Substitutions in a nanobody designed against a Bacteroidota MoxR-like ATPase

The target was a MoxR-like ATPase from Bacteroidota, possibly a single domain of it.

Target sequence: MVSKIIVEQHLLKYIAELIVATRSNRFLYLGASPRASISILKASKAFAAMAGRDFVTPEDIKRAVTPVLHHRVIVTPEREMEGVTSKQIINQIIETVEIPR

Starting nanobody, numbered sequentially like the target: QVQLVESGGGLVQAGGSLRLSCAASGYTDGIIYMGWFRQAPGKEREGVAAMIISDGSPLYADSVKGRFTISRDKGKNTVYLQMDSLKPEDTATYYCAALVGGPDDEVYEQWGQGTQVTVSS

Modelled complex:
Amino acid sequence: MVSKIIVEQHLLKYIAELIVATRSNRFLYLGASPRASISILKASKAFAAMAGRDFVTPEDIKRAVTPVLHHRVIVTPEREMEGVTSKQIINQIIETVEIPR
Amino acid sequence: QVQLVESGGGLVQAGGSLRLSCAASGYTDGIIYMGWFRQAPGKEREGVAAMIISDGSPLYADSVKGRFTISRDKGKNTVYLQMDSLKPEDTATYYCAALVGGPDDEVYEQWGQGTQVTVSS
């Protein structure tokens, strides 16, 4: 049943743009691997299934990003010394990356 | 590597309350959510409620909103489902479930053994 959960093309692009944003963010010494997009997609489908839906929404993706990625990025030493966490940076990326039309 | 231990099921009259608990152990750092699914005989398993571990946000199925409340202790390894205003249609086996981000970018589901909730009219 999960294998039949629909993901529209623009949402696949959105996931890719989130990954790219982690790899270009100045506060991250190491951004997320491109393989992490598959993990986000799987988690997004799990959230959709939890809600009883057969399709992924942008909210499913937003919910999945931080829990999947916060252990897969490395904050710069400067920001880490200031107390900035990977979760904070990822949440900021979610707020700034627009959902493609 | 994640183990889930659930408790709290039982028999209750319509309008009554039950509280389920689920404790996680083992590889808990990768848990994305913990929550409950339920399955009545002859029906597909359906989501009930979940707690997103990273920020404590609850998610509820429409059929239980306003009646069920998910919460967690400060250790975040145990979640609770308070079930109020129970109806006969809530009768099902309730399974604790965790969505886990494993090593090497794996994502998988871990399930408890289930606890029976029976609501009599």
């Amino acid at each position: 049943m999960v294998s039949k959960i629909i993901v529209e093309q623009h949402l696949l692009k959105y996931i890719a743009e989130l990954i790219v944003a982690t790899r270009s963010n100045r506060f991250l010494y190491l951004g997320a691997s491109p393989r992490a997009s598959i993990s986000i997609l799987k988690a997004s489908k799990a959230f959709a299934a939890m809600a009883g839906r057969d399709f992924v929404t942008p909210e499913d993706i937003k919910r999945a990003v931080t829990p999947v990625l916060h252990h897969r990025v490395i904050v710069t030493p400067e920001r880490e010394m200031e107390g900035v966490t990977s979760k904070q940076i990822i949440n900021q990326i979610i707020e700034t990356v627009e959902i493609p039309r | 590597q994640v183990q889930l231990v659930e408790s709290g099921g039982g028999l209750v009259q319509a309008g009554g309350s039950l509280r389920l608990s689920c404790a996680a152990s083992g590889y808990t750092d990768g848990i994305i959510y913990m929550g409950w699914f339920r399955q009545a005989p002859g029906k597909e398993r359906e989501g009930v409620a979940a707690m997103i571990i990273s920020d404590g946000s609850p998610l509820y199925a429409d059929s239980v909103k306003g009646r069920f409340t998910i919460s967690r202790d400060k250790g975040k390894n145990t979640v609770y489902l308070q079930m109020d205003s129970l109806k006969p249609e809530d009768t099902a086996t309730y399974y604790c479930a965790a969505l886990v981000g494993g090593p090497d970018d794996e994502v998988y589901e871990q399930w408890g053994q289930g606890t029976q909730v029976t609501v009599s009219s």

Nothing was measured in the lab, and every structure and binding outcome here is a computed prediction.

The variant with isoleucine in place of Ser54, in the binder's CDR2, showed better predicted binding. Serine had only grazed the target's Pro67 and Lys87, whereas isoleucine rested against both and also reached Thr66 and His70. A branched hydrocarbon probably suited this patch because it could cover the proline ring and the nonpolar parts of its polar neighbours. This variant became the parent, the design on which the next substitution was made.

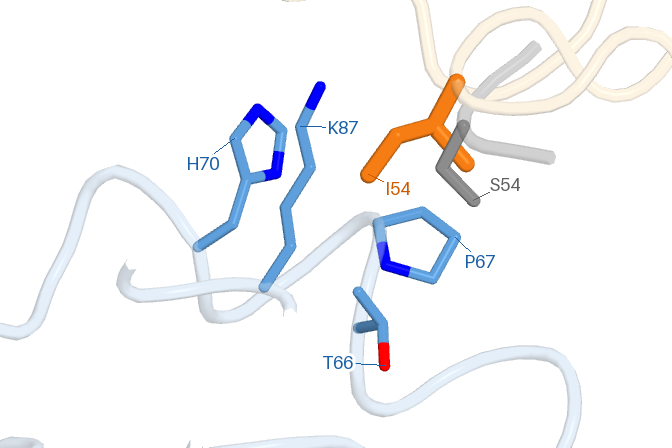
Isoleucine (orange) in place of Ser54 (gray), with the target's Thr66, Pro67, His70 and Lys87 in blue. Throughout, dashed lines are the polar contacts of just the one model drawn; the text goes by what most predictions agree on, which may be fewer bonds.

Glutamine in place of the new Ile54 was modelled as an affinity-reducing change. It stayed against the target's Thr66 and Pro67 but gave up His70 and Lys87. Although longer than isoleucine, glutamine is flexible and ends in a polar amide, which likely made it a poorer cover for the patch. Ile54 stayed.

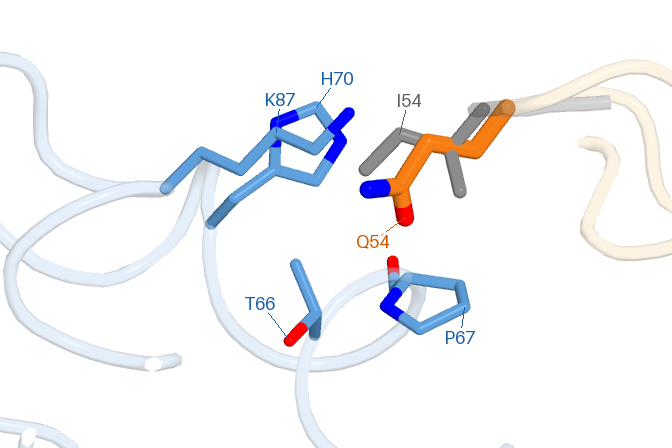
Glutamine in place of Ile54, with target residues Thr66, Pro67, His70 and Lys87.

Introduced into CDR3, glycine in place of Asp105 was about neutral for predicted binding. Aspartate had touched the target's Arg35 and Arg72 and formed a salt bridge with the latter. Glycine kept only the backbone hydrogen bond to the target's Ser39. The salt bridge apparently added little on balance, as often happens when charged groups must shed water to pair up. The parent was unchanged.

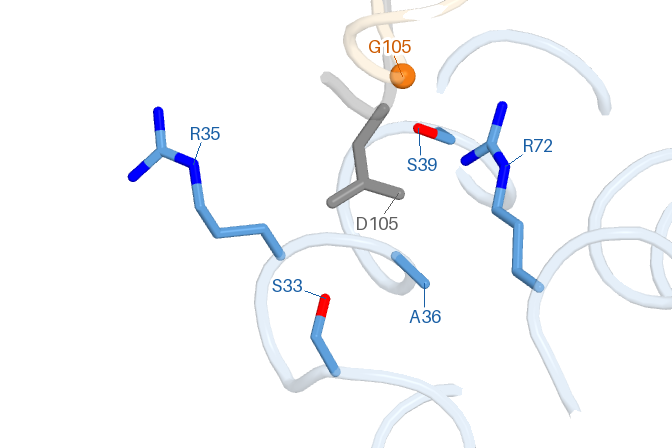
Glycine in place of Asp105, with target residues including Arg35, Ser39 and Arg72.

With leucine in place of Gly101, also in CDR3, the modelled interface became much stronger. Glycine had hardly reached the target's Arg72, while leucine lay against both Arg72 and Val68. The binder's Asp105 lost its close packing with Arg72. Leucine probably filled vacant space beside the valine and the hydrocarbon stem of the arginine. This variant, carrying Ile54 and Leu101, became the parent.

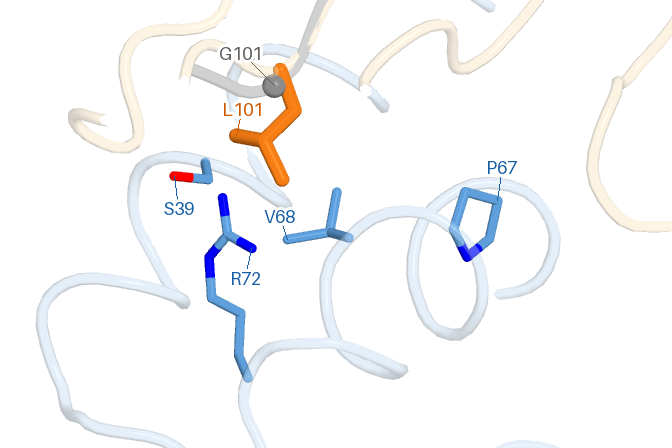
Leucine in place of Gly101, with target residues Ser39, Pro67, Val68 and Arg72.

With arginine in place of Tyr33, in CDR1, the binder ranked far below the parent in predicted binding. Tyrosine had sat against the target's Phe47 and Met50. The arginine variant could not be placed reliably on the target, so its contacts were unknown. Putting a charge against such a greasy surface was a plausible cause. Tyr33 was kept.

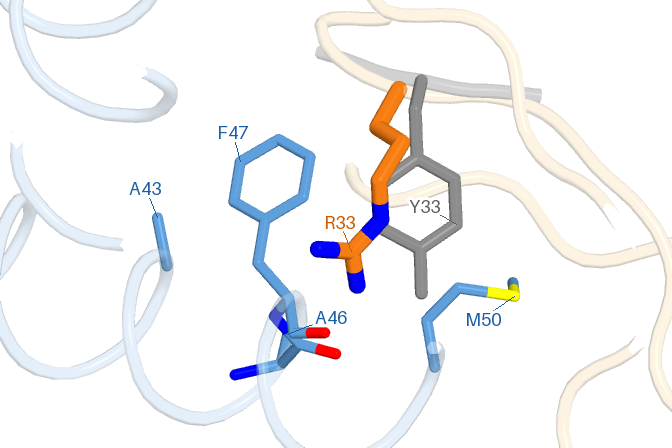
Arginine in place of Tyr33, laid onto the parent's pose, with target residues Ala43, Ala46, Phe47 and Met50.

When alanine was put in place of Leu59, in CDR2, the binder was predicted to bind much worse. Leucine had leaned on the target's Phe47 and Arg63, but alanine only brushed Arg63. The binder's Asp105 also lost its packing with the target's Arg35. A methyl group was presumably too short to cover this part of the hydrophobic surface, and the parent retained Leu59.

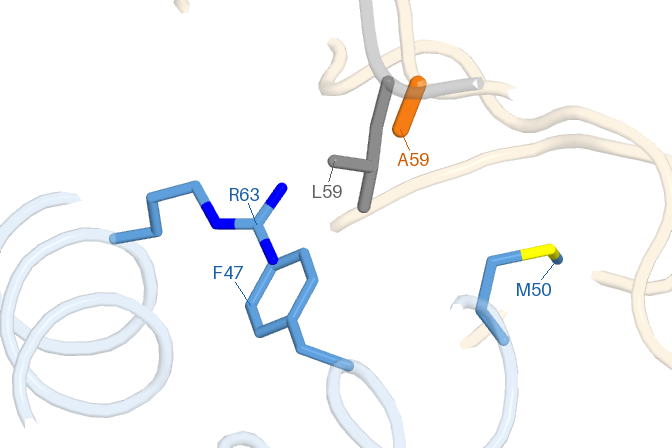
Alanine in place of Leu59, with target residues Phe47, Met50 and Arg63.

The variant with proline in place of Gly102, in CDR3, showed far poorer predicted binding. Neither residue did more than skim the target's Arg72. The difference appeared further along the loop, where the binder's Asp105 lost its contact with Arg35, its salt bridge to Arg72 and its backbone hydrogen bond to Ser39. Since the Asp105 side chain had earlier seemed dispensable, the likelier problem was that rigid proline disturbed a loop shape that glycine allowed. Gly102 stayed.

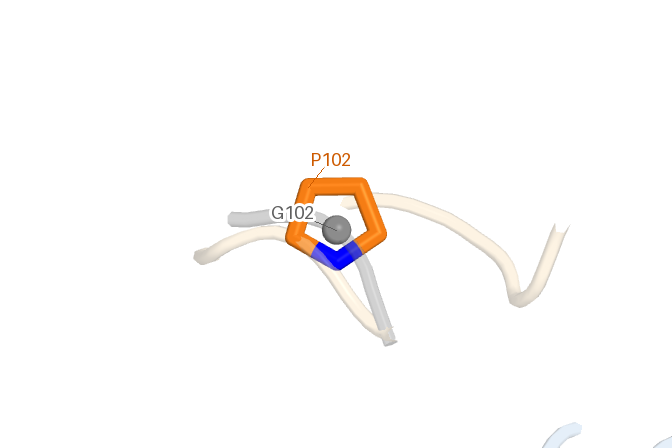
Proline in place of Gly102, with no target residue near enough to be drawn.

Methionine in place of the binder's Tyr33 was computed to reduce affinity sharply. It kept the contacts with the target's Phe47 and Met50 and added Ala46. Elsewhere, the binder's Phe37 reached the target's Ala49, and Asp105 settled against Arg72. These contacts did not explain the loss, though a flexible chain may have been a poor stand-in for a broad, rigid ring. The substitution was not carried forward.

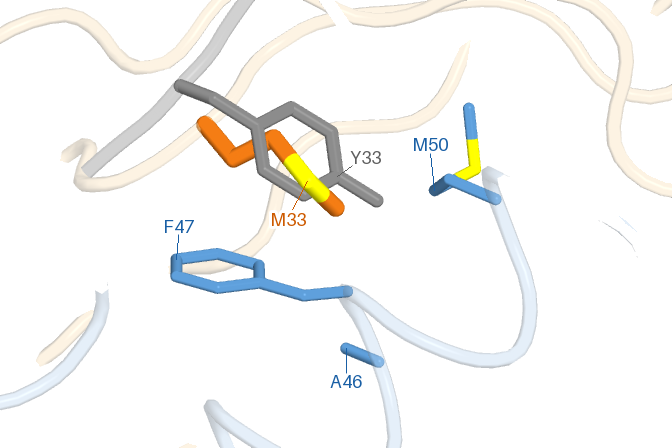
Methionine in place of Tyr33, with target residues Ala46, Phe47 and Met50.

Putting serine back in place of the binder's Ile54 was a setback for predicted binding. Serine made a backbone hydrogen bond to the target's Lys87, but the packing against Thr66, Pro67, His70 and Lys87 was gone, as was that of Asp105 against the target's Arg35. The hydrogen bond apparently could not make up for the lost nonpolar cover, even with Leu101 present. Ile54 was retained.

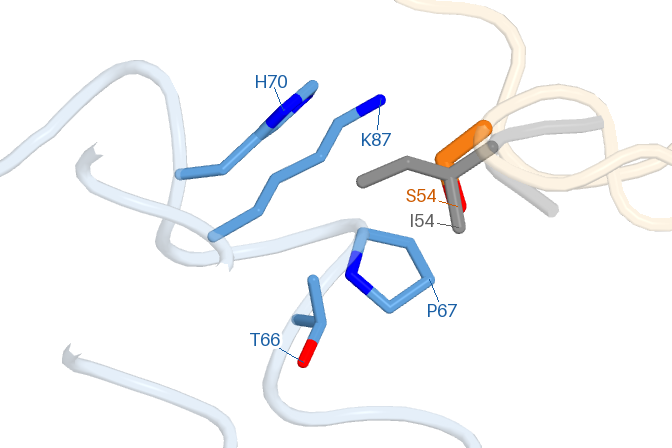
Serine in place of Ile54, with target residues Thr66, Pro67, His70 and Lys87.

With phenylalanine in place of the binder's Ala50, in CDR2, the predicted interface became much weaker. Both side chains touched the target's Met50, so the large ring found no new partner. The binder's Leu59 also came against Met50, while Asp105 lost its packing with Arg35. The contacts gave no clear cause, but the ring may have crowded a spot that a methyl group already filled. The parent kept alanine.

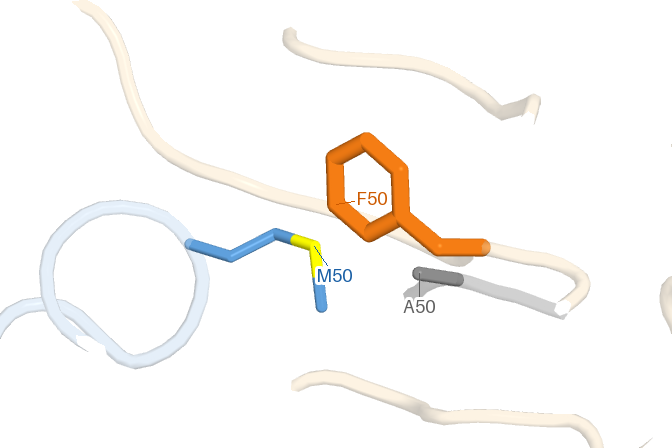
Phenylalanine in place of the binder's Ala50, with the target's Met50.

With proline in place of Ile54, the binder fell well below the parent in predicted binding. Proline still met the target's Pro67 and His70 but not Thr66 or Lys87. Being nonpolar was evidently not enough. Its compact ring covered less of the patch and may also have strained the CDR2 backbone, which could explain a larger penalty than glutamine or serine had drawn. Ile54 again stayed.

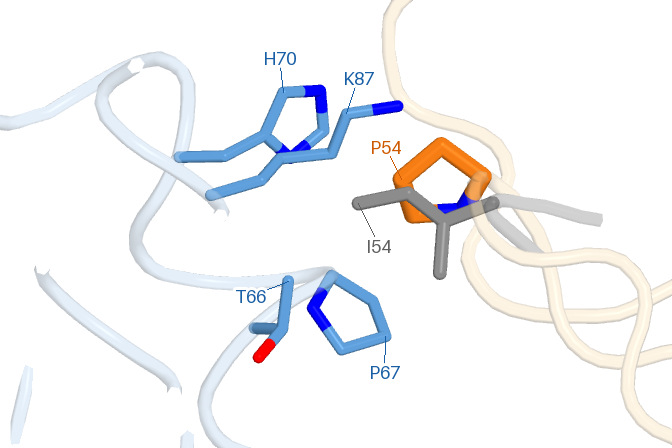
Proline in place of Ile54, with target residues Thr66, Pro67, His70 and Lys87.

When phenylalanine went in place of Val107, in CDR3, the binder was expected to bind much worse. Valine had nestled against Ser39 and Lys42 on a target helix, and the variant yielded no trustworthy model of the complex. The likeliest inference was that there was too little room for an aromatic ring between loop and helix. Val107 was kept.

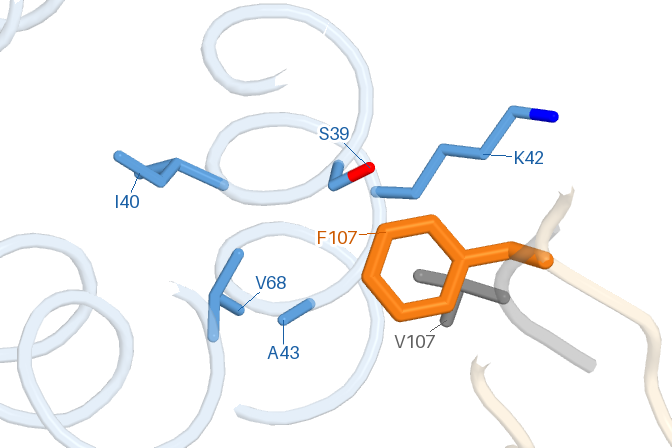
Phenylalanine in place of Val107, with target residues Ser39, Ile40, Lys42, Ala43 and Val68.

The variant with phenylalanine in place of Glu109, in CDR3, showed better predicted binding. Glutamate had made only glancing contact with the target's Val2 and Ala46, whereas phenylalanine sat firmly against Ala46. The binder's Tyr33 now also touched Ala46 and hydrogen bonded to its backbone, and Phe37, in the framework, reached the target's Ala49. Exchanging a charge for a ring beside these small nonpolar residues probably let the surrounding interface close up. This became the parent, with Ile54, Leu101 and Phe109.

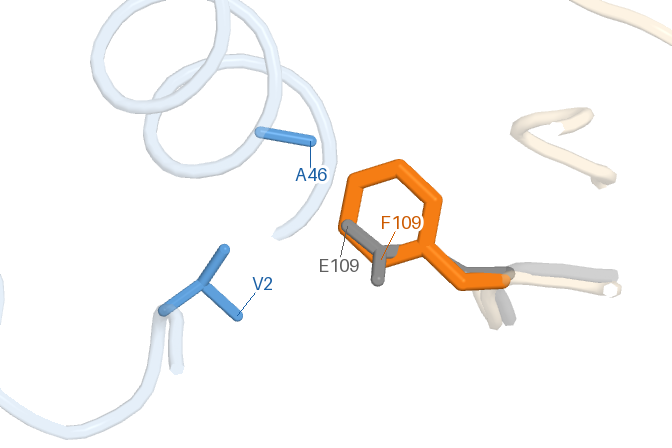
Phenylalanine in place of Glu109, with target residues Val2 and Ala46.

In this parent, valine in place of Tyr33 was predicted to lower affinity. Valine kept the target's Phe47 and Met50 but lost both the packing and the hydrogen bond at Ala46. The binder's Ile32 left Phe47, and Leu59 moved from Met50 to Phe47. New backbone hydrogen bonds joined the binder's Gly47 and Val48 to the target's Ala49 and Met50, respectively, but apparently did not compensate for the missing ring and hydroxyl. Tyrosine stayed.

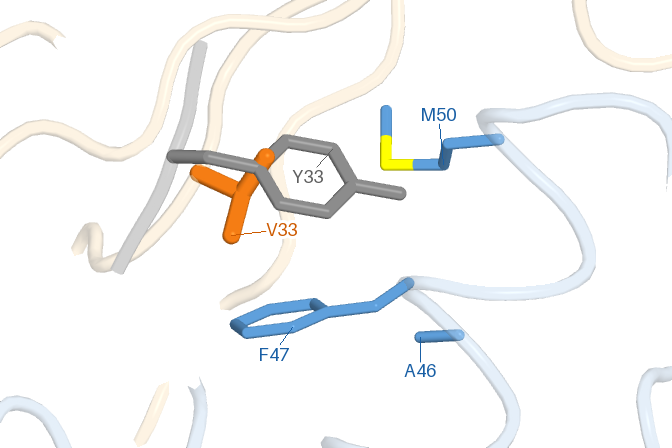
Valine in place of Tyr33, with target residues Ala46, Phe47 and Met50.

Glutamate in place of Asp104, in CDR3, was essentially a neutral change for modelled binding. Aspartate had been at the very edge of contact with the target's Arg35, and the glutamate variant made a backbone hydrogen bond to it. The charge was the same, and the position was probably too peripheral for the extra length or that bond to matter. The parent was left as it was.

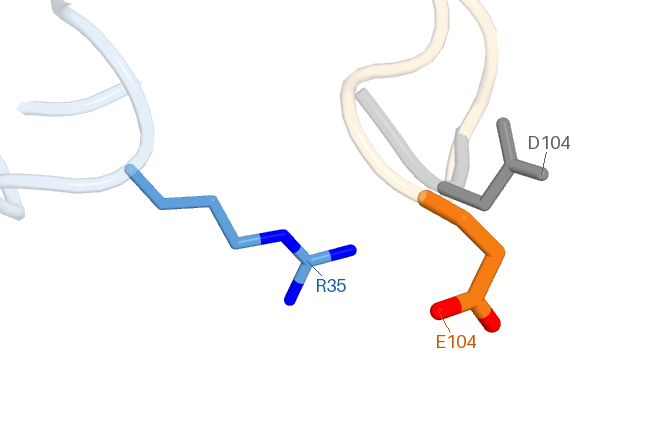
Glutamate in place of Asp104, with the target's Arg35.

With glutamate in place of the binder's Asp105, the computed interface became neither clearly stronger nor weaker. In this parent, aspartate touched the target's Arg35 and formed salt bridges with both Arg35 and Arg72. Glutamate lost those bridges and lay against Arg72, while the backbone hydrogen bond to Ser39 survived. As with glycine, the result suggested that the side chain here mattered little. Asp105 was kept.

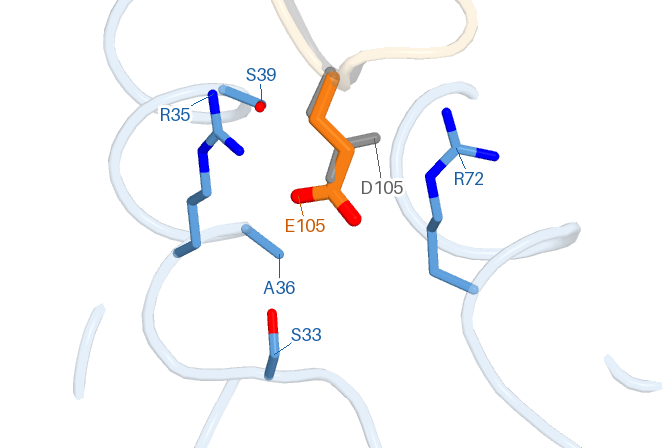
Glutamate in place of Asp105, with target residues including Arg35, Ser39 and Arg72.

With histidine in place of Tyr33, the binder ranked below the parent in predicted binding. Histidine touched only the target's Phe47, losing Met50, Ala46 and the hydrogen bond to the Ala46 backbone. The binder's Asp105 also lost its salt bridge to Arg35. A smaller, more polar ring seemed unable to span the site. Taken with arginine, methionine and valine, this suggested that tyrosine's size, flat shape and hydroxyl worked together, and it remained in the parent.

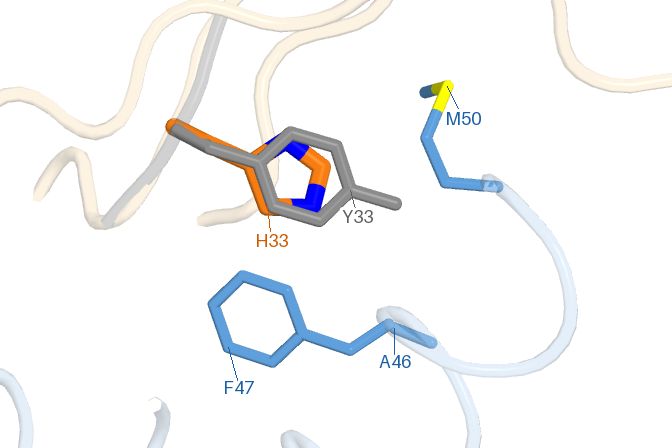
Histidine in place of Tyr33, with target residues Ala46, Phe47 and Met50.

When arginine was put in place of the binder's Phe109, predicted binding became far worse. The ring had rested against the target's Ala46, but no dependable binding position emerged for the arginine variant. Glutamate had also been inferior here, so a charge of either sign probably suited this nonpolar spot poorly. Phe109 stayed.

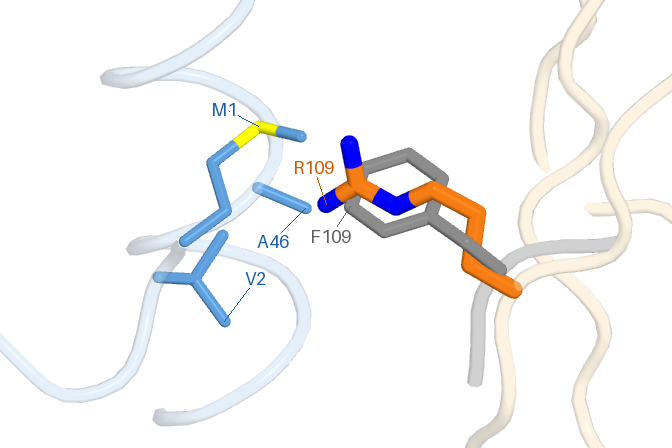
Arginine in place of Phe109, laid onto the parent's pose, with target residues Met1, Val2 and Ala46.

The variant with tyrosine in place of Phe109 showed roughly unchanged predicted binding. Tyrosine lay against the target's Ala46 just as phenylalanine had. The shared ring seemed to be what counted, with the hydroxyl tolerated but adding no evident benefit. The parent kept phenylalanine.

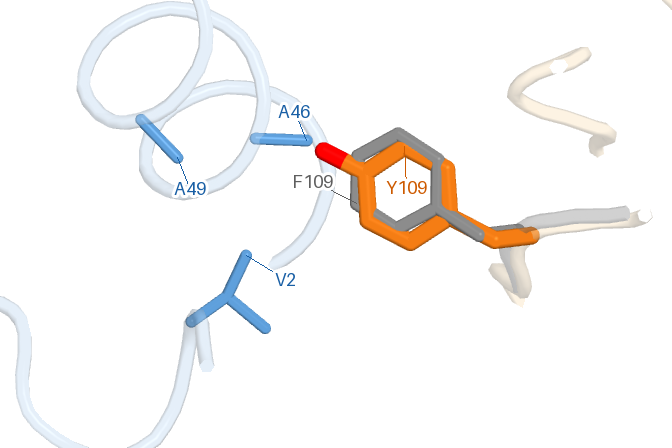
Tyrosine in place of Phe109, with target residues Val2, Ala46 and Ala49.

The best design overall therefore carried isoleucine in place of Ser54, leucine in place of Gly101 and phenylalanine in place of Glu109. It was predicted to bind far better than the starting nanobody, and its interface was modelled with confidence.

Final sequence: QVQLVESGGGLVQAGGSLRLSCAASGYTDGIIYMGWFRQAPGKEREGVAAMIIIDGSPLYADSVKGRFTISRDKGKNTVYLQMDSLKPEDTATYYCAALVLGPDDEVYFQWGQGTQVTVSS

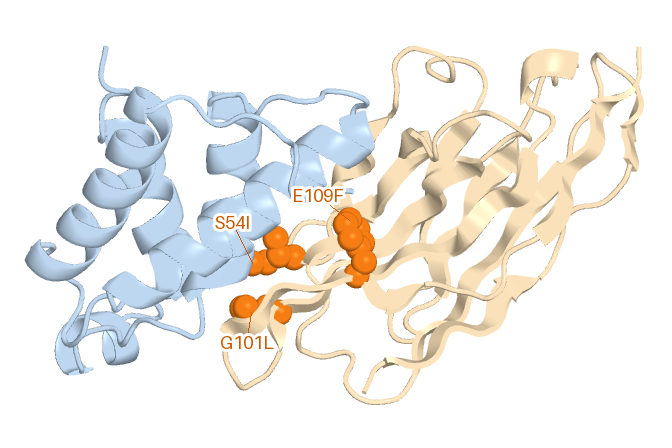
The whole final complex, with the target in pale blue, the binder in pale orange and the side chains that differ from the start as orange spheres.

Overall, the predictions favored close-fitting nonpolar cover of the target's helices. At the centre, the target's Ala46, Phe47 and Met50 were best served by tyrosine at binder position 33, with leucine rather than alanine at 59 and a small alanine at 50. The binder's Ile32, Phe37, Ile52 and Leu99 also contacted this face, and Trp111 met the target's Met1, but none of these was varied. The predicted gains came from isoleucine at 54 against the target's Thr66, Pro67, His70 and Lys87, leucine at 101 against Val68 and Arg72, and an aromatic ring at 109 against Ala46, where phenylalanine and tyrosine did about equally well.

The predictions also favored keeping valine at binder position 107, beside the target's Ser39 and Lys42, and glycine at 102, while the acidic side chains at 104 and 105 made little difference in the substitutions tried. They argued against arginine at 33 or 109, smaller or more flexible replacements for Tyr33, polar residues at 54, proline at 54 or 102, and bulky rings at 50 or 107. Added hydrophobic bulk was favored only where the original residue had scarcely reached the target.